# Mutating an antibody Fv against a DUF5133 domain-containing protein

Target, a DUF5133 domain-containing protein from Streptomycetaceae (possibly one domain of it): MLMAHPVVLKNLIAQYEALCVLHAEEGSETVRQRMDDVAYTLCVSTGTRDLDTALAAARQQLPGARPEDGSLLTA

Starting Fv, numbered sequentially along each chain: VH: QVQLVQSGAEVKKPGASVKVSCKAFGYTFTTHFMHWVRQAPGQGLEWVGWIYPSRGTTRYAQKFQGRVTMTRDTSISTAYMELSRLRSDDTAVYYCARTYGPFYRVLDSWGQGTMVTVSS VL: DIQMTQSPSSVSASVGDRVTIACQASQYIDNNLNWYQQRPGKAPQLLIYAADNLQSGVPSRFSGSGSGTDFTLTINSLQPEDFATYYCQQSYKPPYTFGGGTKLEIK

Here is the predicted structure of the unmutated complex.
Amino acid sequence: MLMAHPVVLKNLIAQYEALCVLHAEEGSETVRQRMDDVAYTLCVSTGTRDLDTALAAARQQLPGARPEDGSLLTA
Amino acid sequence: QVQLVQSGAEVKKPGASVKVSCKAFGYTFTTHFMHWVRQAPGQGLEWVGWIYPSRGTTRYAQKFQGRVTMTRDTSISTAYMELSRLRSDDTAVYYCARTYGPFYRVLDSWGQGTMVTVSS
Amino acid sequence: DIQMTQSPSSVSASVGDRVTIACQASQYIDNNLNWYQQRPGKAPQLLIYAADNLQSGVPSRFSGSGSGTDFTLTINSLQPEDFATYYCQQSYKPPYTFGGGTKLEIK
């Protein structure tokens, strides 16, 4: 597995979260497609198969990553 | 498995504020939008707003703008809705509800509701 | 704001009947229409999302249809547990408004 540089991962997370907010503001198919693209890139950049796992893996690589916190993931 | 547990019923006087909590279990709190919806006795559902816990970004229905504040504490997976300058017509059950996922803006899990009664 | 008009406001029906509930948006919302069931004293529960997708665990006698502005919830062969209030909701853009509800009562 080849993990992308932390700066790249930070930027991808920021892009994804901005698109989530934009999608919540309007039901644009263009925004939905861009969310799919960034989610795919996050999966590839972390060597994972789904978005939730990709986000967790990416966040673990960032400076100041928290130890396992009170947010629980379902298996 | 997914569970949203809300704080208990509140009785308030007009002009006061109320803060309702919603603690999330069984999923990653920061990745799902949290919505607040209210229902006055015998009435339909009314959307209040949403918060995106990862960023703390909010959107409120215009009717509540200036009176509602939605916040969260990610360390305890808890969302909050505070409503100020309460009036008798704010009497309602207040629900928190999360979205299903990033692509579907649908409310698939709801809290049990918090009754807020505003009376003299 | 997008207004959601739901009809009828109430309906009386017998077990085994087929019931159709309509929901109309004041502007185009594509397929961003969800249906919820609410039993007395309970929180709403999701039935259908994106106009015609059945939520996991919802019986197949429930179905949704429509796109654009006109949407329908259909319940085939009503069961005793189906007597509740039904709400449509648009999720196209904020505020995510609900229809006024349809109370389904036993005849």

All structures and binding effects here were computed, not measured.

## Trial 1: heavy p.Arg105His

Per the predictions, heavy p.Arg105His appeared to compromise binding. This CDR-H3 arginine had hydrogen-bonded to target His23 and lain against target His23 and Ala24. Histidine may have been too short to do the same, but the variant could not be placed reliably. The starting design remained the running best.

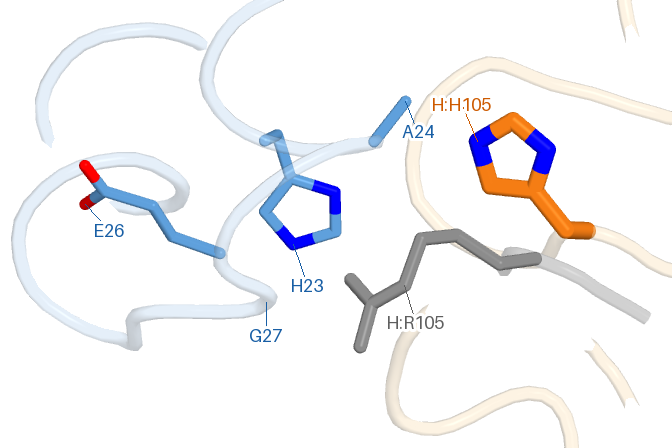
Heavy p.Arg105His near target His23 and Ala24, with the old side chain gray, the new one orange and target residues blue. The close-ups each come from a single predicted structure, whose polar contacts are dashed; the text follows the consensus of the predictions, so the two can differ.

## Trial 2: heavy p.Thr28Val, p.Arg59Gln and p.Arg105Lys

The variant with heavy p.Thr28Val, p.Arg59Gln and p.Arg105Lys showed poorer predicted binding and was dropped. Heavy Thr28 in CDR-H1 had made no lasting contact, whereas heavy Arg59 in CDR-H2 had formed a salt bridge with target Glu25, and heavy Arg105 had engaged target His23. Glutamine lacks arginine's charge and lysine its flat guanidinium group. Either loss could have mattered, but the new pose was uncertain and no mutation was isolated.

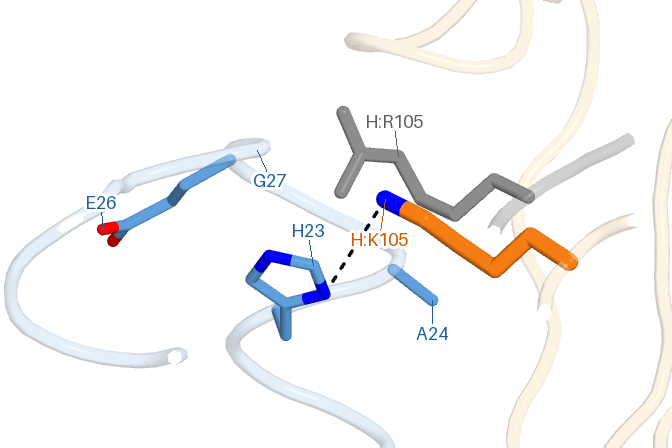
Heavy p.Arg105Lys near target His23 and Ala24.

## Trial 3: heavy p.Trp50Arg

As a variant of the running best, heavy p.Trp50Arg was a far weaker predicted binder. The CDR-H2 tryptophan had rested against target Ala24 and Glu25. Arginine might seem a natural partner for that glutamate, yet no dependable pose emerged, suggesting that the broad ring mattered more than another charge. Tryptophan stayed.

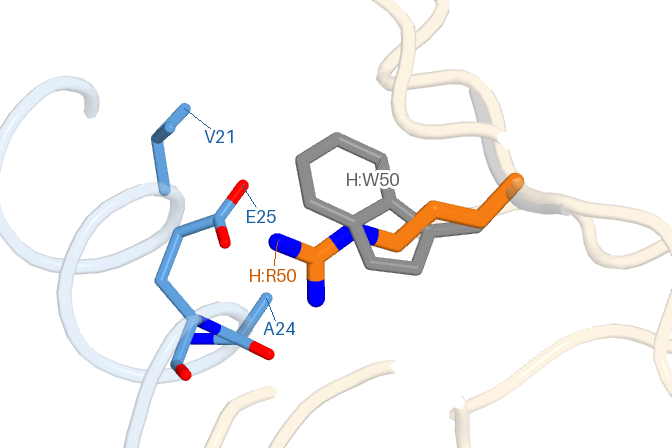
Heavy p.Trp50Arg, laid onto the earlier design's pose, with target Val21, Ala24 and Glu25.

## Trial 4: heavy p.Phe33Trp

Computed binding strength for heavy p.Phe33Trp seemed far lower than for the running best. The CDR-H1 phenylalanine had covered target Cys20, Val21 and Ala24, a nonpolar patch on a helix. The larger indole may not have fitted, though the model was too uncertain to show this. The mutation was discarded.

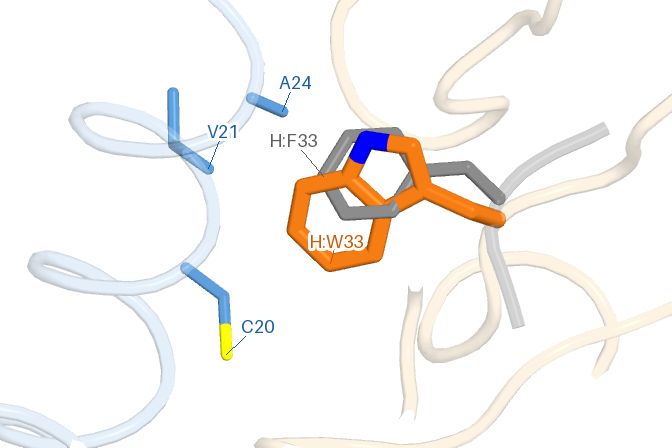
Heavy p.Phe33Trp with target Cys20, Val21 and Ala24.

## Trial 5: heavy p.Phe29Gln

Introducing heavy p.Phe29Gln was predicted to leave binding about the same. Neither residue at this CDR-H1 position touched the target consistently. Heavy Trp50 lost its packing against target Glu25 at no evident cost, and the running best did not change.

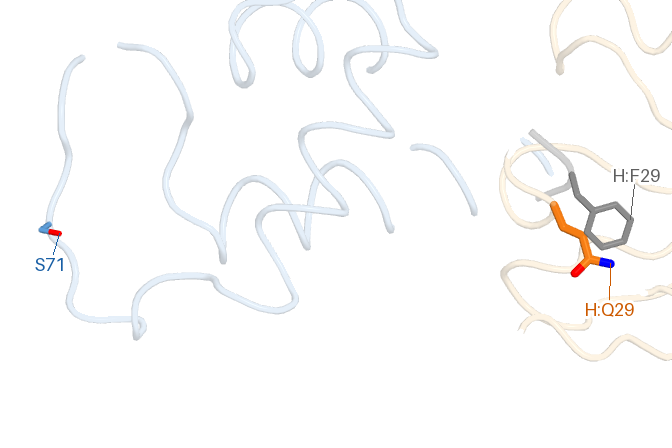
Heavy p.Phe29Gln with target Ser71.

## Trial 6: light p.Lys93Arg

In the calculations, light p.Lys93Arg appeared to be neutral. The CDR-L3 lysine had grazed target Glu25 and Glu26, and arginine brushed only the former. Keeping the charge without gaining a firm contact probably explained the result. The mutation was not carried forward.

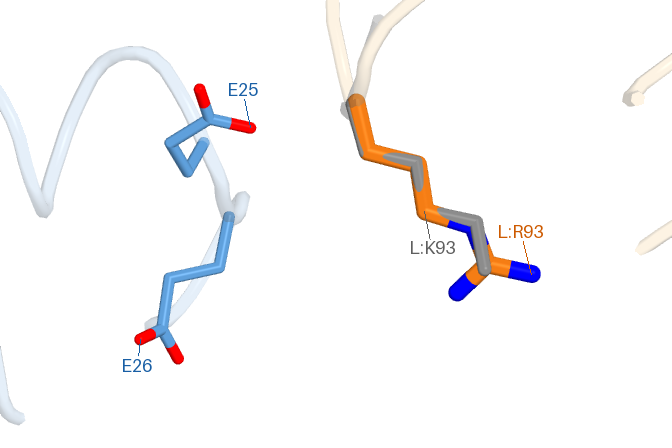
Light p.Lys93Arg beside target Glu25 and Glu26.

## Trial 7: heavy p.Thr31Asp

The heavy p.Thr31Asp variant showed better predicted binding and became the running best. The CDR-H1 threonine had only skimmed target Asp52, Leu55 and Arg59. Aspartate formed a salt bridge with target Arg59, so the gain likely came from turning a marginal contact into a pair of opposite charges.

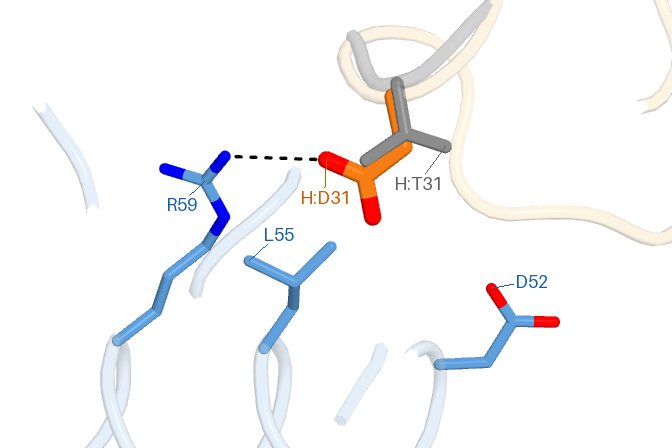
Heavy p.Thr31Asp with target Asp52, Leu55 and Arg59.

## Trial 8: heavy p.His32Arg

Added to the running best, heavy p.His32Arg gave a stronger predicted binder. The CDR-H1 histidine had had no stable partner, but the longer, positively charged arginine made a salt bridge with target Asp52. Neighbouring heavy residues now complemented two opposite target charges, a plausible source of the gain. Heavy Asp31 and Arg32 were both carried forward.

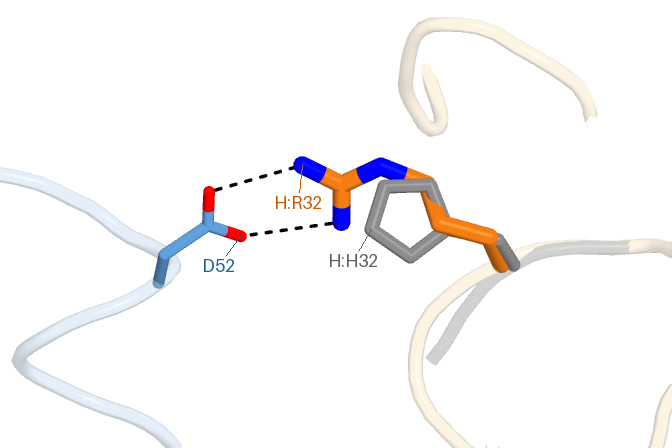
Heavy p.His32Arg with target Asp52.

## Trial 9: light p.Tyr92Lys

Modelled binding strength for light p.Tyr92Lys seemed level with the running best, which stayed in place. This CDR-L3 position kept its backbone-to-backbone hydrogen bond with target Gly27, while tyrosine's packing gave way to another hydrogen bond to that glycine's backbone. Heavy Thr57 also lost contact with target Val21. The gains and losses may have cancelled.

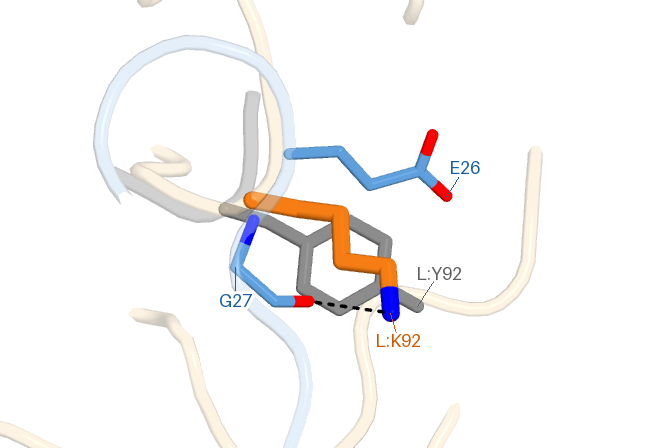
Light p.Tyr92Lys beside target Glu26 and Gly27.

## Trial 10: heavy p.Gly26Asp, p.Asp31Ala and p.Phe103Tyr

Introducing heavy p.Gly26Asp, p.Asp31Ala and p.Phe103Tyr was predicted to lower binding, and the set was dropped. In CDR-H1, heavy Asp26 lost glycine's faint contact with target Thr74, and heavy Ala31 gave up the salt bridge to target Arg59, merely grazing target Asp52. In CDR-H3, heavy Tyr103 preserved the packing against target Arg32, Met35 and Asp36 and added a hydrogen bond to the last.

Elsewhere, heavy Ser54 gained a hydrogen bond to target Arg59, and heavy Pro102 lost its packing with target Tyr16. Given trial 7, the missing salt bridge was a reasonable suspect, although these mutations were not separated.

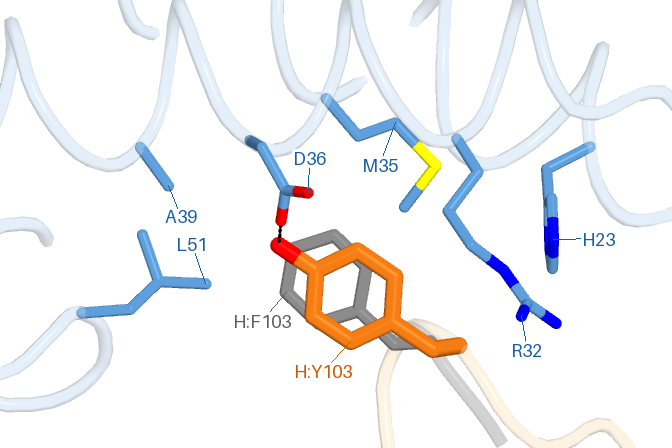
Heavy p.Phe103Tyr with target residues including Arg32, Met35 and Asp36.

## Trial 11: light p.Lys93Arg

Per the predictions, light p.Lys93Arg appeared neutral on the updated running best too. This time arginine replaced lysine's glancing contacts with a salt bridge to target Glu26. The contacts did not explain why that brought no benefit, and the running best was unchanged.

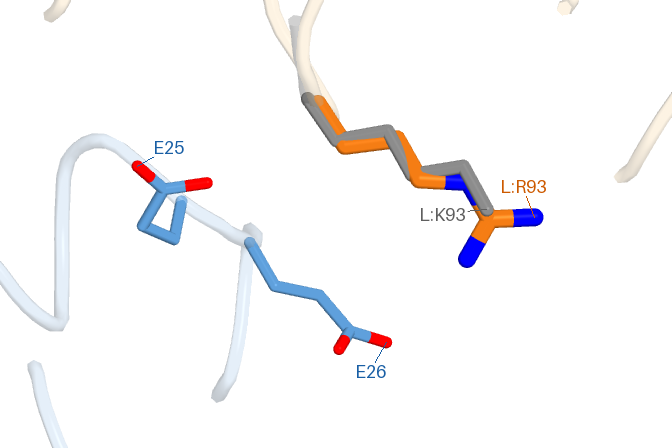
Light p.Lys93Arg with target Glu25 and Glu26.

## Trial 12: heavy p.Tyr52Lys

The heavy p.Tyr52Lys variant showed far poorer predicted binding and was set aside. The CDR-H2 tyrosine had lain across target Glu17, Cys20 and Val21, and the variant had no trustworthy pose. Any attraction between lysine and the glutamate presumably could not replace an aromatic ring over that largely nonpolar surface.

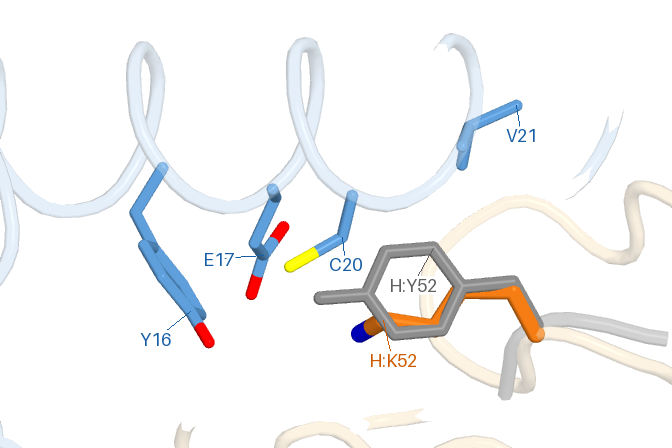
Heavy p.Tyr52Lys with target Tyr16, Glu17, Cys20 and Val21.

## Trial 13: heavy p.Pro102Asp and p.Arg105Phe, light p.Tyr96Leu

With heavy p.Pro102Asp, heavy p.Arg105Phe and light p.Tyr96Leu, the Fv was a far weaker predicted binder. Heavy Pro102 had nestled against target Tyr16 and Leu51, heavy Arg105 had hydrogen-bonded to target His23, and light Tyr96 in CDR-L3 had hydrogen-bonded to the backbone of target Ala24. The mutations put a charge at a nonpolar contact and removed both hydrogen-bonding side chains. Any of these could have hurt, but the new geometry was unresolved. None was kept.

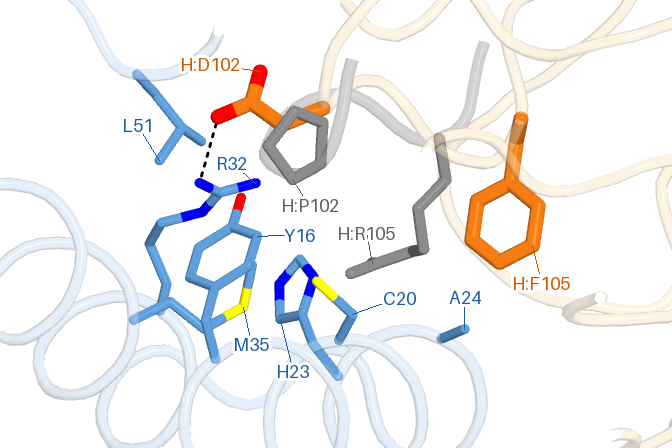
Heavy p.Pro102Asp and p.Arg105Phe with target residues including Tyr16, His23 and Leu51.

## Trial 14: heavy p.Pro102Ile

Predicted binding strength for heavy p.Pro102Ile seemed far lower than for the running best. Isoleucine still met target Tyr16 and Leu51, so the contacts did not account for the drop. Proline's compact ring may have fitted better or held CDR-H3 in shape, and it was retained.

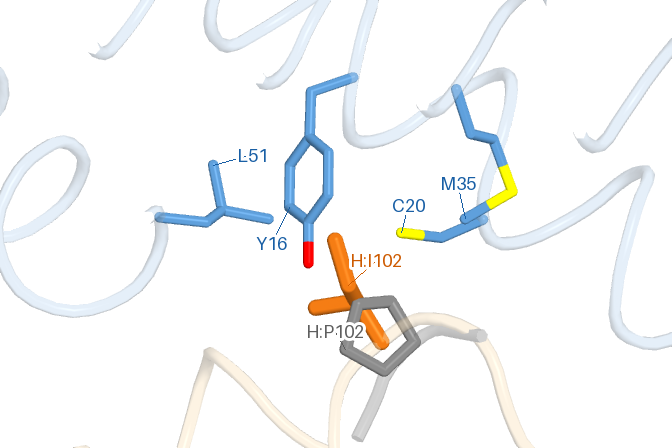
Heavy p.Pro102Ile with target Tyr16, Cys20, Met35 and Leu51.

## Trial 15: heavy p.Thr28Leu, p.Arg32Lys and p.Ser54Tyr

Introducing heavy p.Thr28Leu, p.Arg32Lys and p.Ser54Tyr was predicted to lower binding sharply, and all three were discarded. Heavy Thr28 had only brushed target Ser71 and Leu72, heavy Arg32 had paired with target Asp52, and heavy Ser54 in CDR-H2 had hydrogen-bonded to target Glu17. Lysine's shorter reach or tyrosine's bulk might have been costly, but without a reliable pose or single variants the cause stayed open.

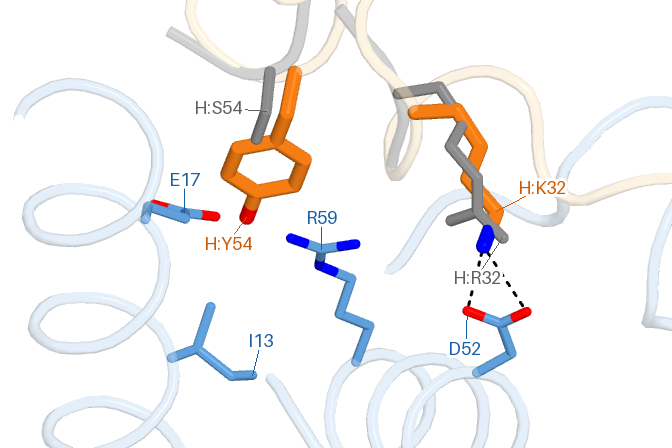
Heavy p.Ser54Tyr and p.Arg32Lys with target Ile13, Glu17, Asp52 and Arg59.

## Trial 16: light p.Asn32Asp, p.Tyr92Lys and p.Lys93Arg

In the calculations, light p.Asn32Asp, p.Tyr92Lys and p.Lys93Arg together appeared to boost binding, giving a new running best. In CDR-L1, light Asp32 just reached target Gly27, whereas asparagine had had no consistent contact. Light Lys92 made the hydrogen bonds to target Gly27 seen in trial 9, plus a salt bridge to target Glu26. Light Arg93 packed against and salt-bridged the same glutamate, which lysine had only grazed. Heavy Thr57 again lost contact with target Val21.

Each CDR-L3 mutation had been neutral alone, and light p.Asn32Asp was never tried singly. The gain could therefore have come from that mutation or from cooperation within the set.

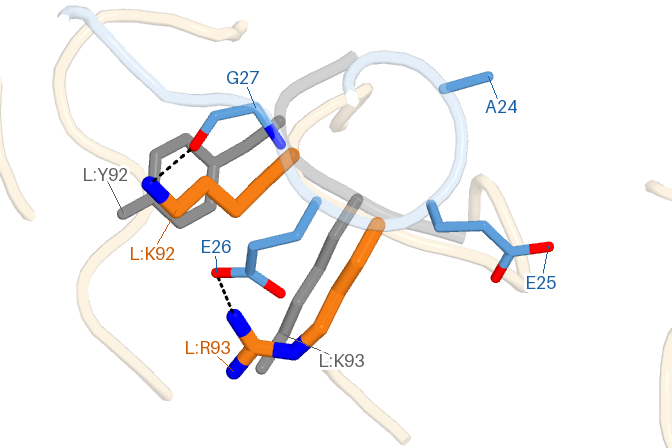
Light p.Tyr92Lys and p.Lys93Arg with target Ala24, Glu25, Glu26 and Gly27.

## The overall best design

The trial 16 design carried heavy p.Thr31Asp and p.His32Arg with light p.Asn32Asp, p.Tyr92Lys and p.Lys93Arg. It was predicted to bind far better than the starting Fv, and its interface was modelled with confidence.

Final Fv: VH: QVQLVQSGAEVKKPGASVKVSCKAFGYTFTDRFMHWVRQAPGQGLEWVGWIYPSRGTTRYAQKFQGRVTMTRDTSISTAYMELSRLRSDDTAVYYCARTYGPFYRVLDSWGQGTMVTVSS VL: DIQMTQSPSSVSASVGDRVTIACQASQYIDNDLNWYQQRPGKAPQLLIYAADNLQSGVPSRFSGSGSGTDFTLTINSLQPEDFATYYCQQSKRPPYTFGGGTKLEIK

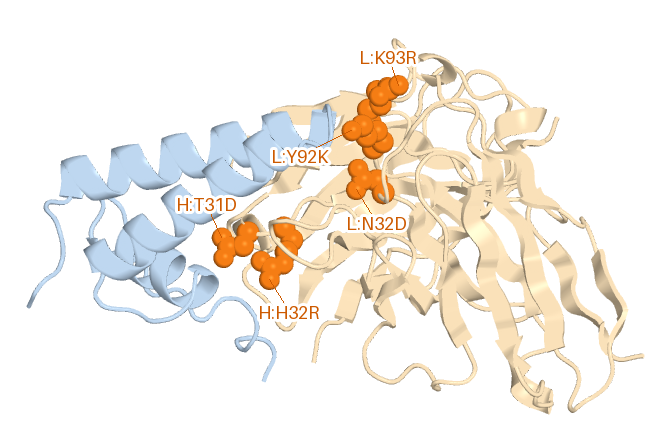
The whole final complex, with the target pale blue, the binder pale orange and side chains that differ from the start as orange spheres.

## What this target wants from a binder

The predictions favored an aromatic core of heavy Phe33, Trp50 and Tyr52 over the target helix from Glu17 to Glu25. Beside it, they favored proline at heavy 102 against target Tyr16 and Leu51, and arginine at heavy 105 on target His23. Heavy Ser54, Arg59 and Phe103 and light Tyr96 supplied further contacts, though none was mutated alone.

The predicted gains came with complementary charges around that core: heavy Asp31 for target Arg59, heavy Arg32 for target Asp52, and light Lys92 and Arg93 for target Glu26, in a set that included light Asp32. A new salt bridge alone was not always enough.

The predictions argued against replacing heavy Trp50 or Tyr52 with a positive residue, enlarging heavy Phe33, shortening heavy Arg105, or exchanging heavy Pro102, even for nonpolar isoleucine.